# Fitting a nanobody to the RCK C-terminal domain of BT_1229

A binding site built largely from β-strands poses a mixed chemical problem. Its backbone offers hydrogen bonds with strict geometry, its nonpolar side chains favor burial, and its charged groups are costly to remove from water without a partner. The RCK C-terminal domain of BT_1229, an uncharacterized transporter from Bacteroides thetaiotaomicron, presents all of these close together.

The target sequence is: EDLEIKEKDDANKTFIAAFQVHNPAIFNKSIKDIAQMSYPKFVISRLWRDGHVSIPTSDKVLKEGDRLLVITAEKNVLALTVLFGE

The starting nanobody is: EVQLVESGGGLVQPGGSLRLSCAASGRTSFFFAMAWYRQAPGKGRELVAGIFIEGPTEYADSVKGRFTISRDNAKNTLYLQMNSLRPEDTAVYYCVAARRLSLSSLRLREETFDYWGQGTLVTVSS

All structures and outcomes here are computed, so they are plausible predictions that no measurement has verified. Residues are numbered sequentially along each chain, without an antibody numbering scheme. Each mutant is made from and compared with the current lead, initially the starting nanobody.

## 1. Phe30Val

Phe30Val, in the binder's CDR1 loop, gives a poorer predicted binder. The original ring lies against target Ala18, Trp48, Arg67, Leu68 and Leu69, all on strands. Valine is also hydrophobic, but probably too short to cover this patch. The mutant cannot be placed reliably on the target, so its contacts are unknown, and Phe30 stays.

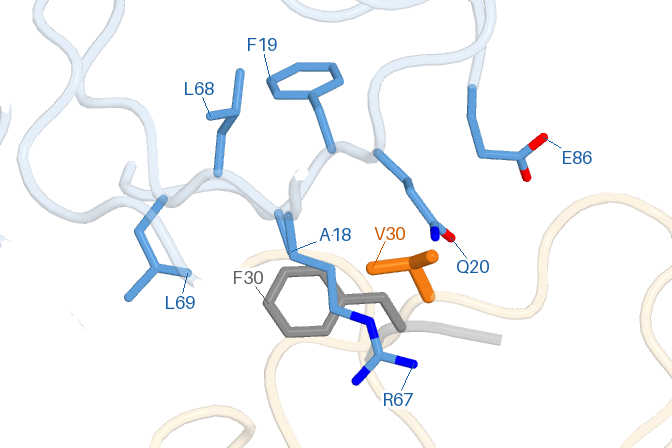
Phe30Val is shown with the old side chain gray, the new one orange, and target residues, including Ala18, Arg67 and Leu69, blue. Each close-up shows one of several predicted models, with close polar atoms joined by dashes; the text follows the consensus of the predictions, so the two can differ.

## 2. Thr28Asp

The CDR1 edit Thr28Asp leaves predicted binding about the same. Threonine rests against target Glu86, whereas aspartate forms a hydrogen bond with target His22. A carboxylate is a more natural partner for histidine than for another acid, but the new contact seems only to offset the old one. The current lead keeps Thr28.

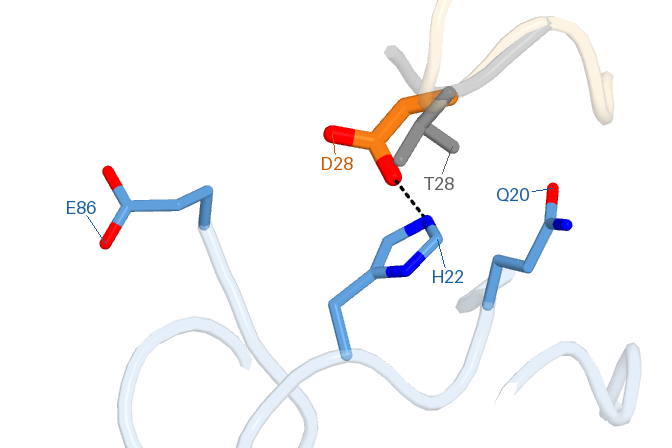
Thr28Asp appears with target Gln20, His22 and Glu86.

## 3. Glu54Asn

In CDR2, Glu54Asn is computed to be strongly unfavorable. The glutamate forms a salt bridge with target Arg46, which the shorter, neutral asparagine cannot reproduce. No dependable arrangement of the complex emerges, so loss of the charge pair is a likely but inferred cause. Glu54 is retained.

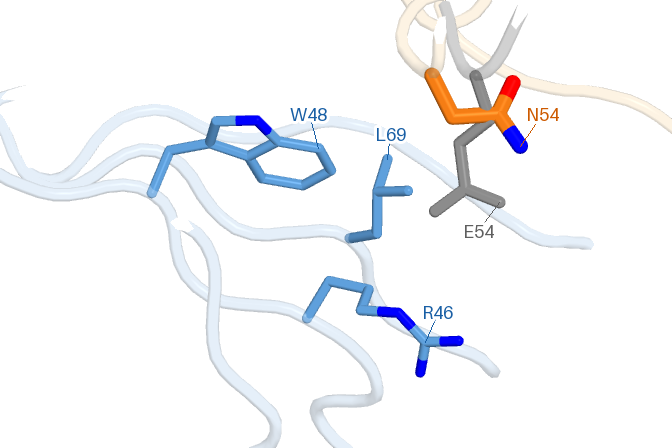
Glu54Asn is drawn beside target Arg46, Trp48 and Leu69.

## 4. Arg27Leu

Arg27Leu, in CDR1, is computed to be roughly neutral. Arginine only grazes target His22, a loop residue, while leucine settles more fully against it. The positive charge appears dispensable in this lead, although the closer nonpolar contact brings no clear advantage. The edit is not carried forward.

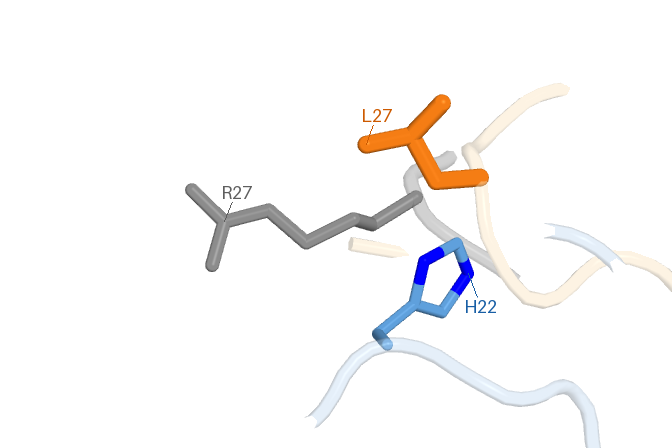
Arg27Leu is shown next to target His22.

## 5. Phe32Trp

The CDR1 mutant Phe32Trp is a poorer predicted binder. Both rings contact target Ile16 and Leu69. Elsewhere, binder Arg100 gains a salt bridge with target Glu74 but loses contact with target Val77. The bulkier indole may shift the binder's seating at a cost that the new ion pair does not repay. Phe32 remains.

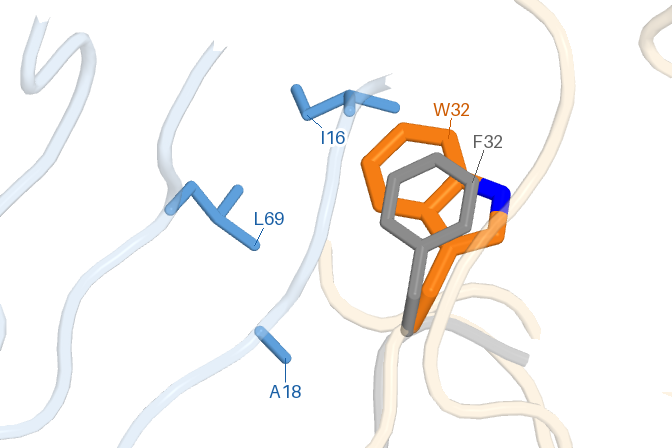
Phe32Trp appears with target Ile16, Ala18 and Leu69.

## 6. Phe31His

Phe31His, also in CDR1, is computed to be unfavorable. Phenylalanine makes only marginal contact with target Ala18, and the mutant's placement is uncertain, so the contacts do not explain the result. The nonpolar ring may help to organize the loop between binder Phe30 and Phe32. The current lead is unchanged.

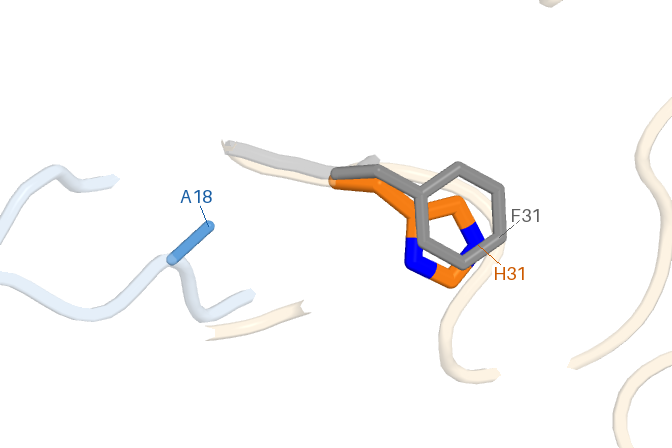
Phe31His is drawn with target Ala18.

## 7. Phe30Gln

With Phe30Gln, the nanobody is a much poorer predicted binder. The edit puts a flexible, polar amide in place of the ring that covers the patch around target Ala18, Trp48 and Leu69, and no trustworthy bound structure results. Read alongside the milder loss with valine, this suggests that both size and hydrophobicity matter here. The edit is dropped.

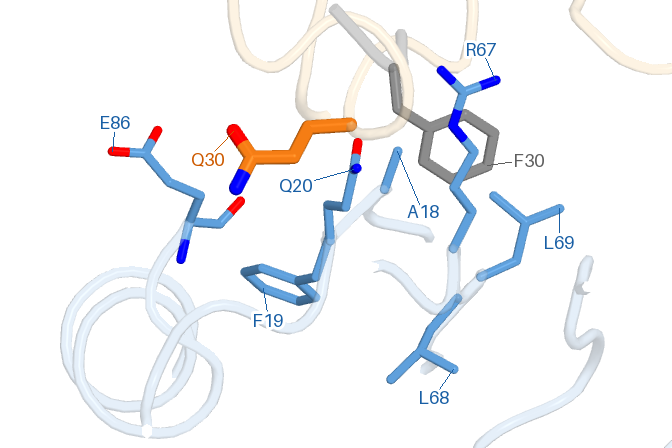
Phe30Gln is laid onto the earlier design's pose, among target residues including Ala18, Phe19, Arg67 and Leu69.

## 8. Phe30Glu and Leu101Phe

Together, Phe30Glu in CDR1 and Leu101Phe in CDR3 are computed to be strongly unfavorable. In the current lead, Phe30 covers its largely nonpolar patch and Leu101 shares a backbone hydrogen bond with target Ile16. How the mutant would sit is unresolved. Burying a carboxylate is costly, and the other edits at position 30 make glutamate a plausible cause, but the two effects cannot be separated. Neither edit is kept.

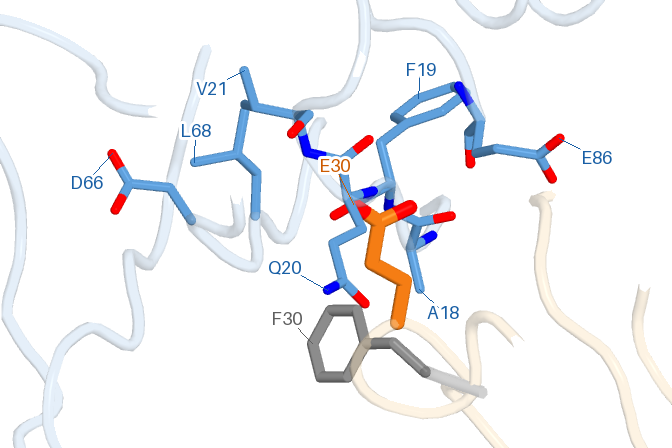
Phe30Glu is laid onto the earlier design's pose, with target residues including Ala18, Phe19, Asp66 and Leu68.

## 9. Leu101Met

Leu101Met, in CDR3, gives a much better predicted binder. The backbone hydrogen bond to target Ile16 persists, and the new contacts arise elsewhere: binder Asn76, in the framework, forms a hydrogen bond with target Arg67, and binder Ser104 meets target Asn12.

Methionine preserves leucine's nonpolar character but is unbranched and more flexible. It may let CDR3 settle against the target strand in a way that also brings the framework closer, although its own contacts do not explain so large a gain. This mutant becomes the current lead.

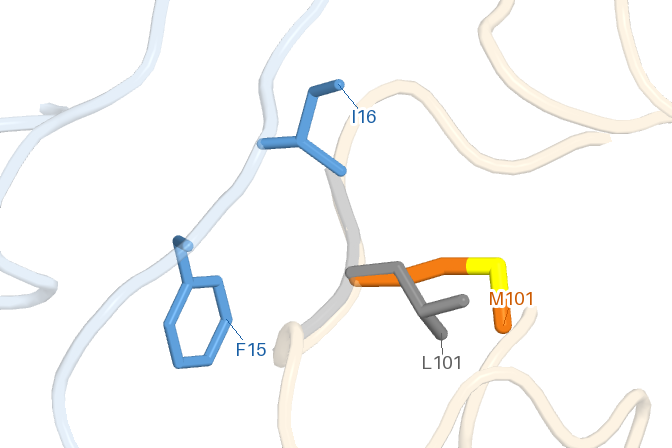
Leu101Met is shown beside target Phe15 and Ile16.

## 10. Arg27Asn

The CDR1 edit Arg27Asn is computed to be unfavorable. In the current lead, Arg27 now lies against target His22 and hydrogen-bonds to it through the binder's backbone. Asparagine loses these interactions and merely brushes target Gln20. Since leucine is tolerated in the starting design, a side chain with enough hydrocarbon to lean on the histidine may matter more than charge. Arg27 stays.

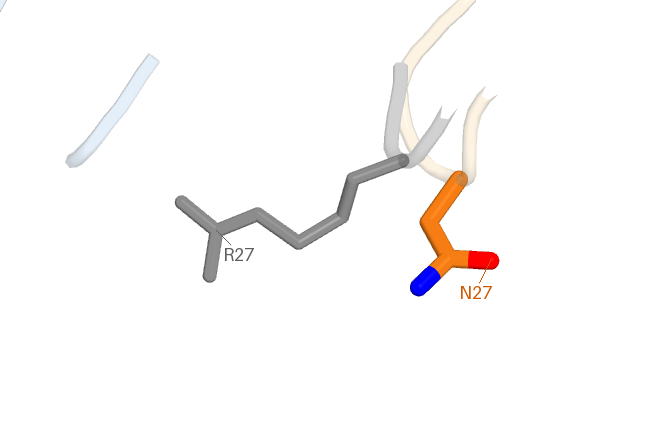
Arg27Asn is shown with the old binder laid onto the new pose and no target residue close enough to draw.

## 11. Arg27Asn and Ser29Glu

Combining Arg27Asn with Ser29Glu yields a much poorer predicted binder. In the current lead, Arg27 engages target His22, while Ser29 lightly touches target Gln20 and Arg67. The mutant has no reliable modelled position. The loss exceeds that of Arg27Asn alone, suggesting that glutamate adds a penalty in this combination, perhaps through crowding or repulsion from target Glu86. Both edits are set aside.

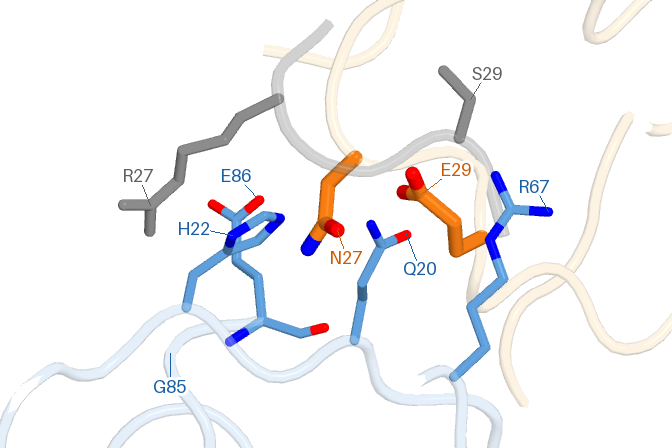
Arg27Asn and Ser29Glu are laid onto the earlier design's pose, with target Gln20, His22, Arg67, Gly85 and Glu86.

## 12. Arg99Lys and Ser105Asp

The CDR3 pair Arg99Lys and Ser105Asp is computed to be favorable. Lysine keeps arginine's backbone hydrogen bond with target Ala18 and adds contact with target Glu86, a suitable neighbor for a positive side chain. Neither serine nor aspartate at binder position 105 has a lasting target contact, and binder Ser104 loses its contact with target Asn12.

The lysine offers the more visible explanation, but aspartate could influence the loop's shape, so neither edit can take sole credit. Both enter the current lead.

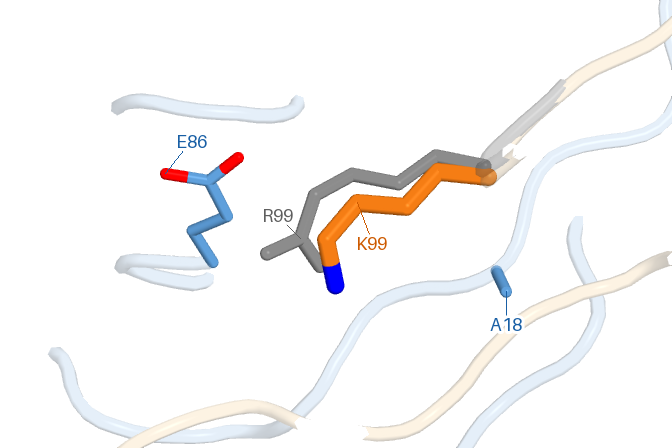
Arg99Lys appears with target Ala18 and Glu86.

## 13. Leu103Ser and Ser104Lys

The mutant carrying Leu103Ser and Ser104Lys in CDR3 is a poorer predicted binder. Ser103 retains leucine's backbone hydrogen bond with target Thr14, still touches target Thr14 and Ile16, and adds a hydrogen bond to that threonine's backbone. Lys104 loses serine's faint contact with target Lys13 and Thr14.

The added bond may not compensate for burying less nonpolar surface, or the new lysine may be repelled by target Lys13. This mutant cannot distinguish these causes, and neither edit is retained.

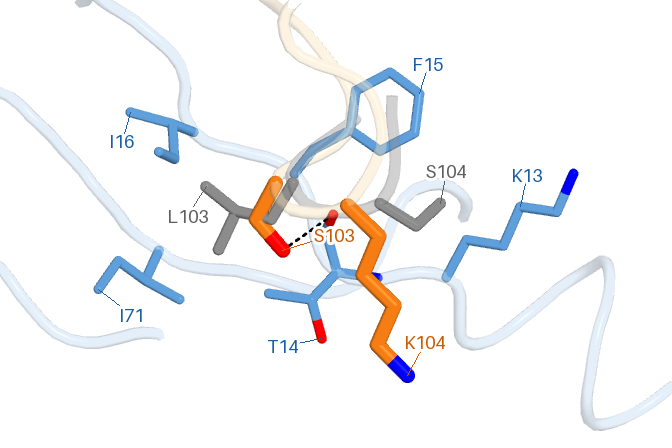
Leu103Ser and Ser104Lys are drawn with target Lys13, Thr14, Phe15, Ile16 and Ile71.

## 14. Ala33Val

Ala33Val, in CDR1, produces a better predicted binder. Neither alanine nor valine touches the target consistently, but the backbone of binder Asn73, in the framework, gains a hydrogen bond to target Arg67. The effect is presumably indirect: the larger, branched side chain may adjust packing within the nanobody and thus its approach to the target. Val33 joins the current lead.

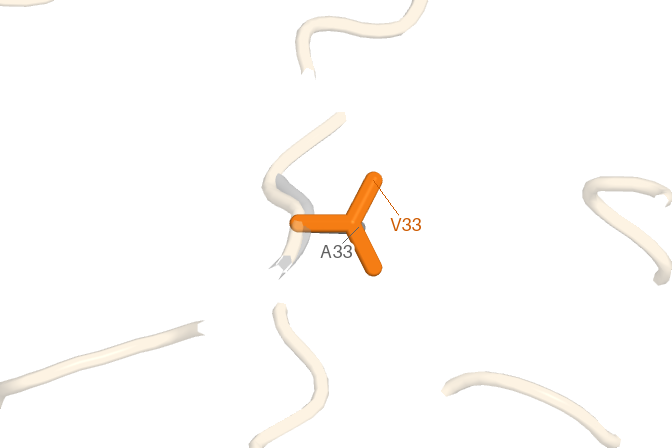
Ala33Val is shown with no target residue near enough to draw.

## 15. Phe31Tyr

Phe31Tyr is computed to be unfavorable. Either ring only skims target Ala18, yet the mutant loses a salt bridge that binder Lys99 makes with target Glu86 in the current lead. Tyrosine and histidine both add polarity at this CDR1 position, which may disturb packing that supports the binding loops. Phe31 is kept.

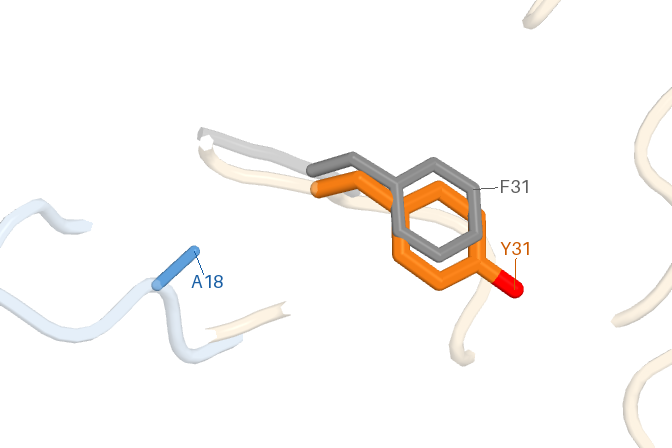
Phe31Tyr is shown beside target Ala18.

## 16. Ser102Tyr

With Ser102Tyr in CDR3, predicted binding is essentially unchanged. Serine contacts target Phe15. Tyrosine keeps that contact, reaches target Lys13 and Glu74, and hydrogen-bonds to the glutamate. The cost of stripping water from these charged groups may cancel the benefit of a broader interface. Ser102 remains.

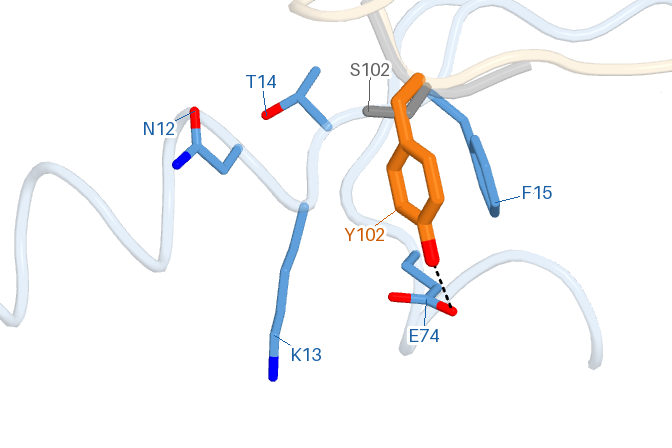
Ser102Tyr appears among target residues including Lys13, Phe15 and Glu74.

## The final design

The best design overall is mutant 14, which carries Ala33Val, Arg99Lys, Leu101Met and Ser105Asp. It is a much better predicted binder than the starting nanobody, and its interface is modelled with confidence.

Its sequence is: EVQLVESGGGLVQPGGSLRLSCAASGRTSFFFVMAWYRQAPGKGRELVAGIFIEGPTEYADSVKGRFTISRDNAKNTLYLQMNSLRPEDTAVYYCVAAKRMSLSDLRLREETFDYWGQGTLVTVSS

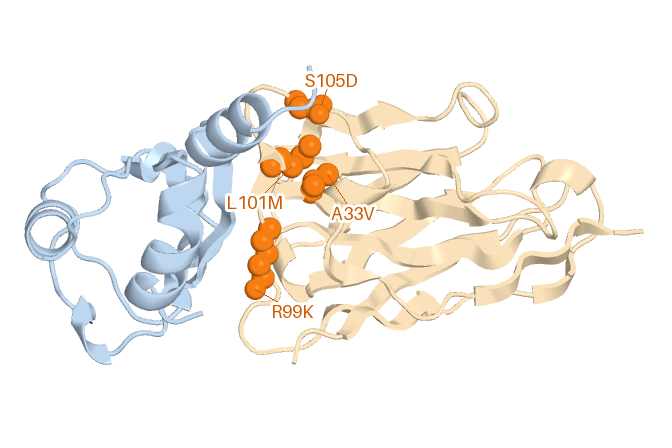
The whole final complex has the target in pale blue, the binder in pale orange, and side chains that differ from the start as orange spheres.

## What this target wants from a binder

The predictions favor nonpolar cover for the target's strands, bordered by complementary charges. Binder Phe30 lies over the patch around target Ala18, Trp48 and Leu68, binder Phe32 meets target Ile16 and Leu69, and binder Ile53 meets target Trp48 and Leu69. An acid at binder position 54 pairs with target Arg46, while binder Lys99 and Arg100 pair with target Glu86. The preference for lysine at 99 is seen only together with Asp105.

CDR3 supplies backbone recognition, with binder positions 99, 101 and 103 bonding to target Ala18, Ile16 and Thr14, respectively. The models favor methionine at binder position 101 and valine at 33, each accompanied by a new framework hydrogen bond to target Arg67. They also favor keeping binder Phe31 and a side chain at 27 that can rest against target His22.

The predictions argue against a small or polar residue at binder position 30, a more polar ring at 31, tryptophan at 32, and asparagine at 54. They also disfavor asparagine at 27, especially with glutamate at 29, and the pairing of serine at 103 with lysine at 104. Extra hydrogen bonds alone, as at binder positions 28 and 102, are not enough to improve predicted binding.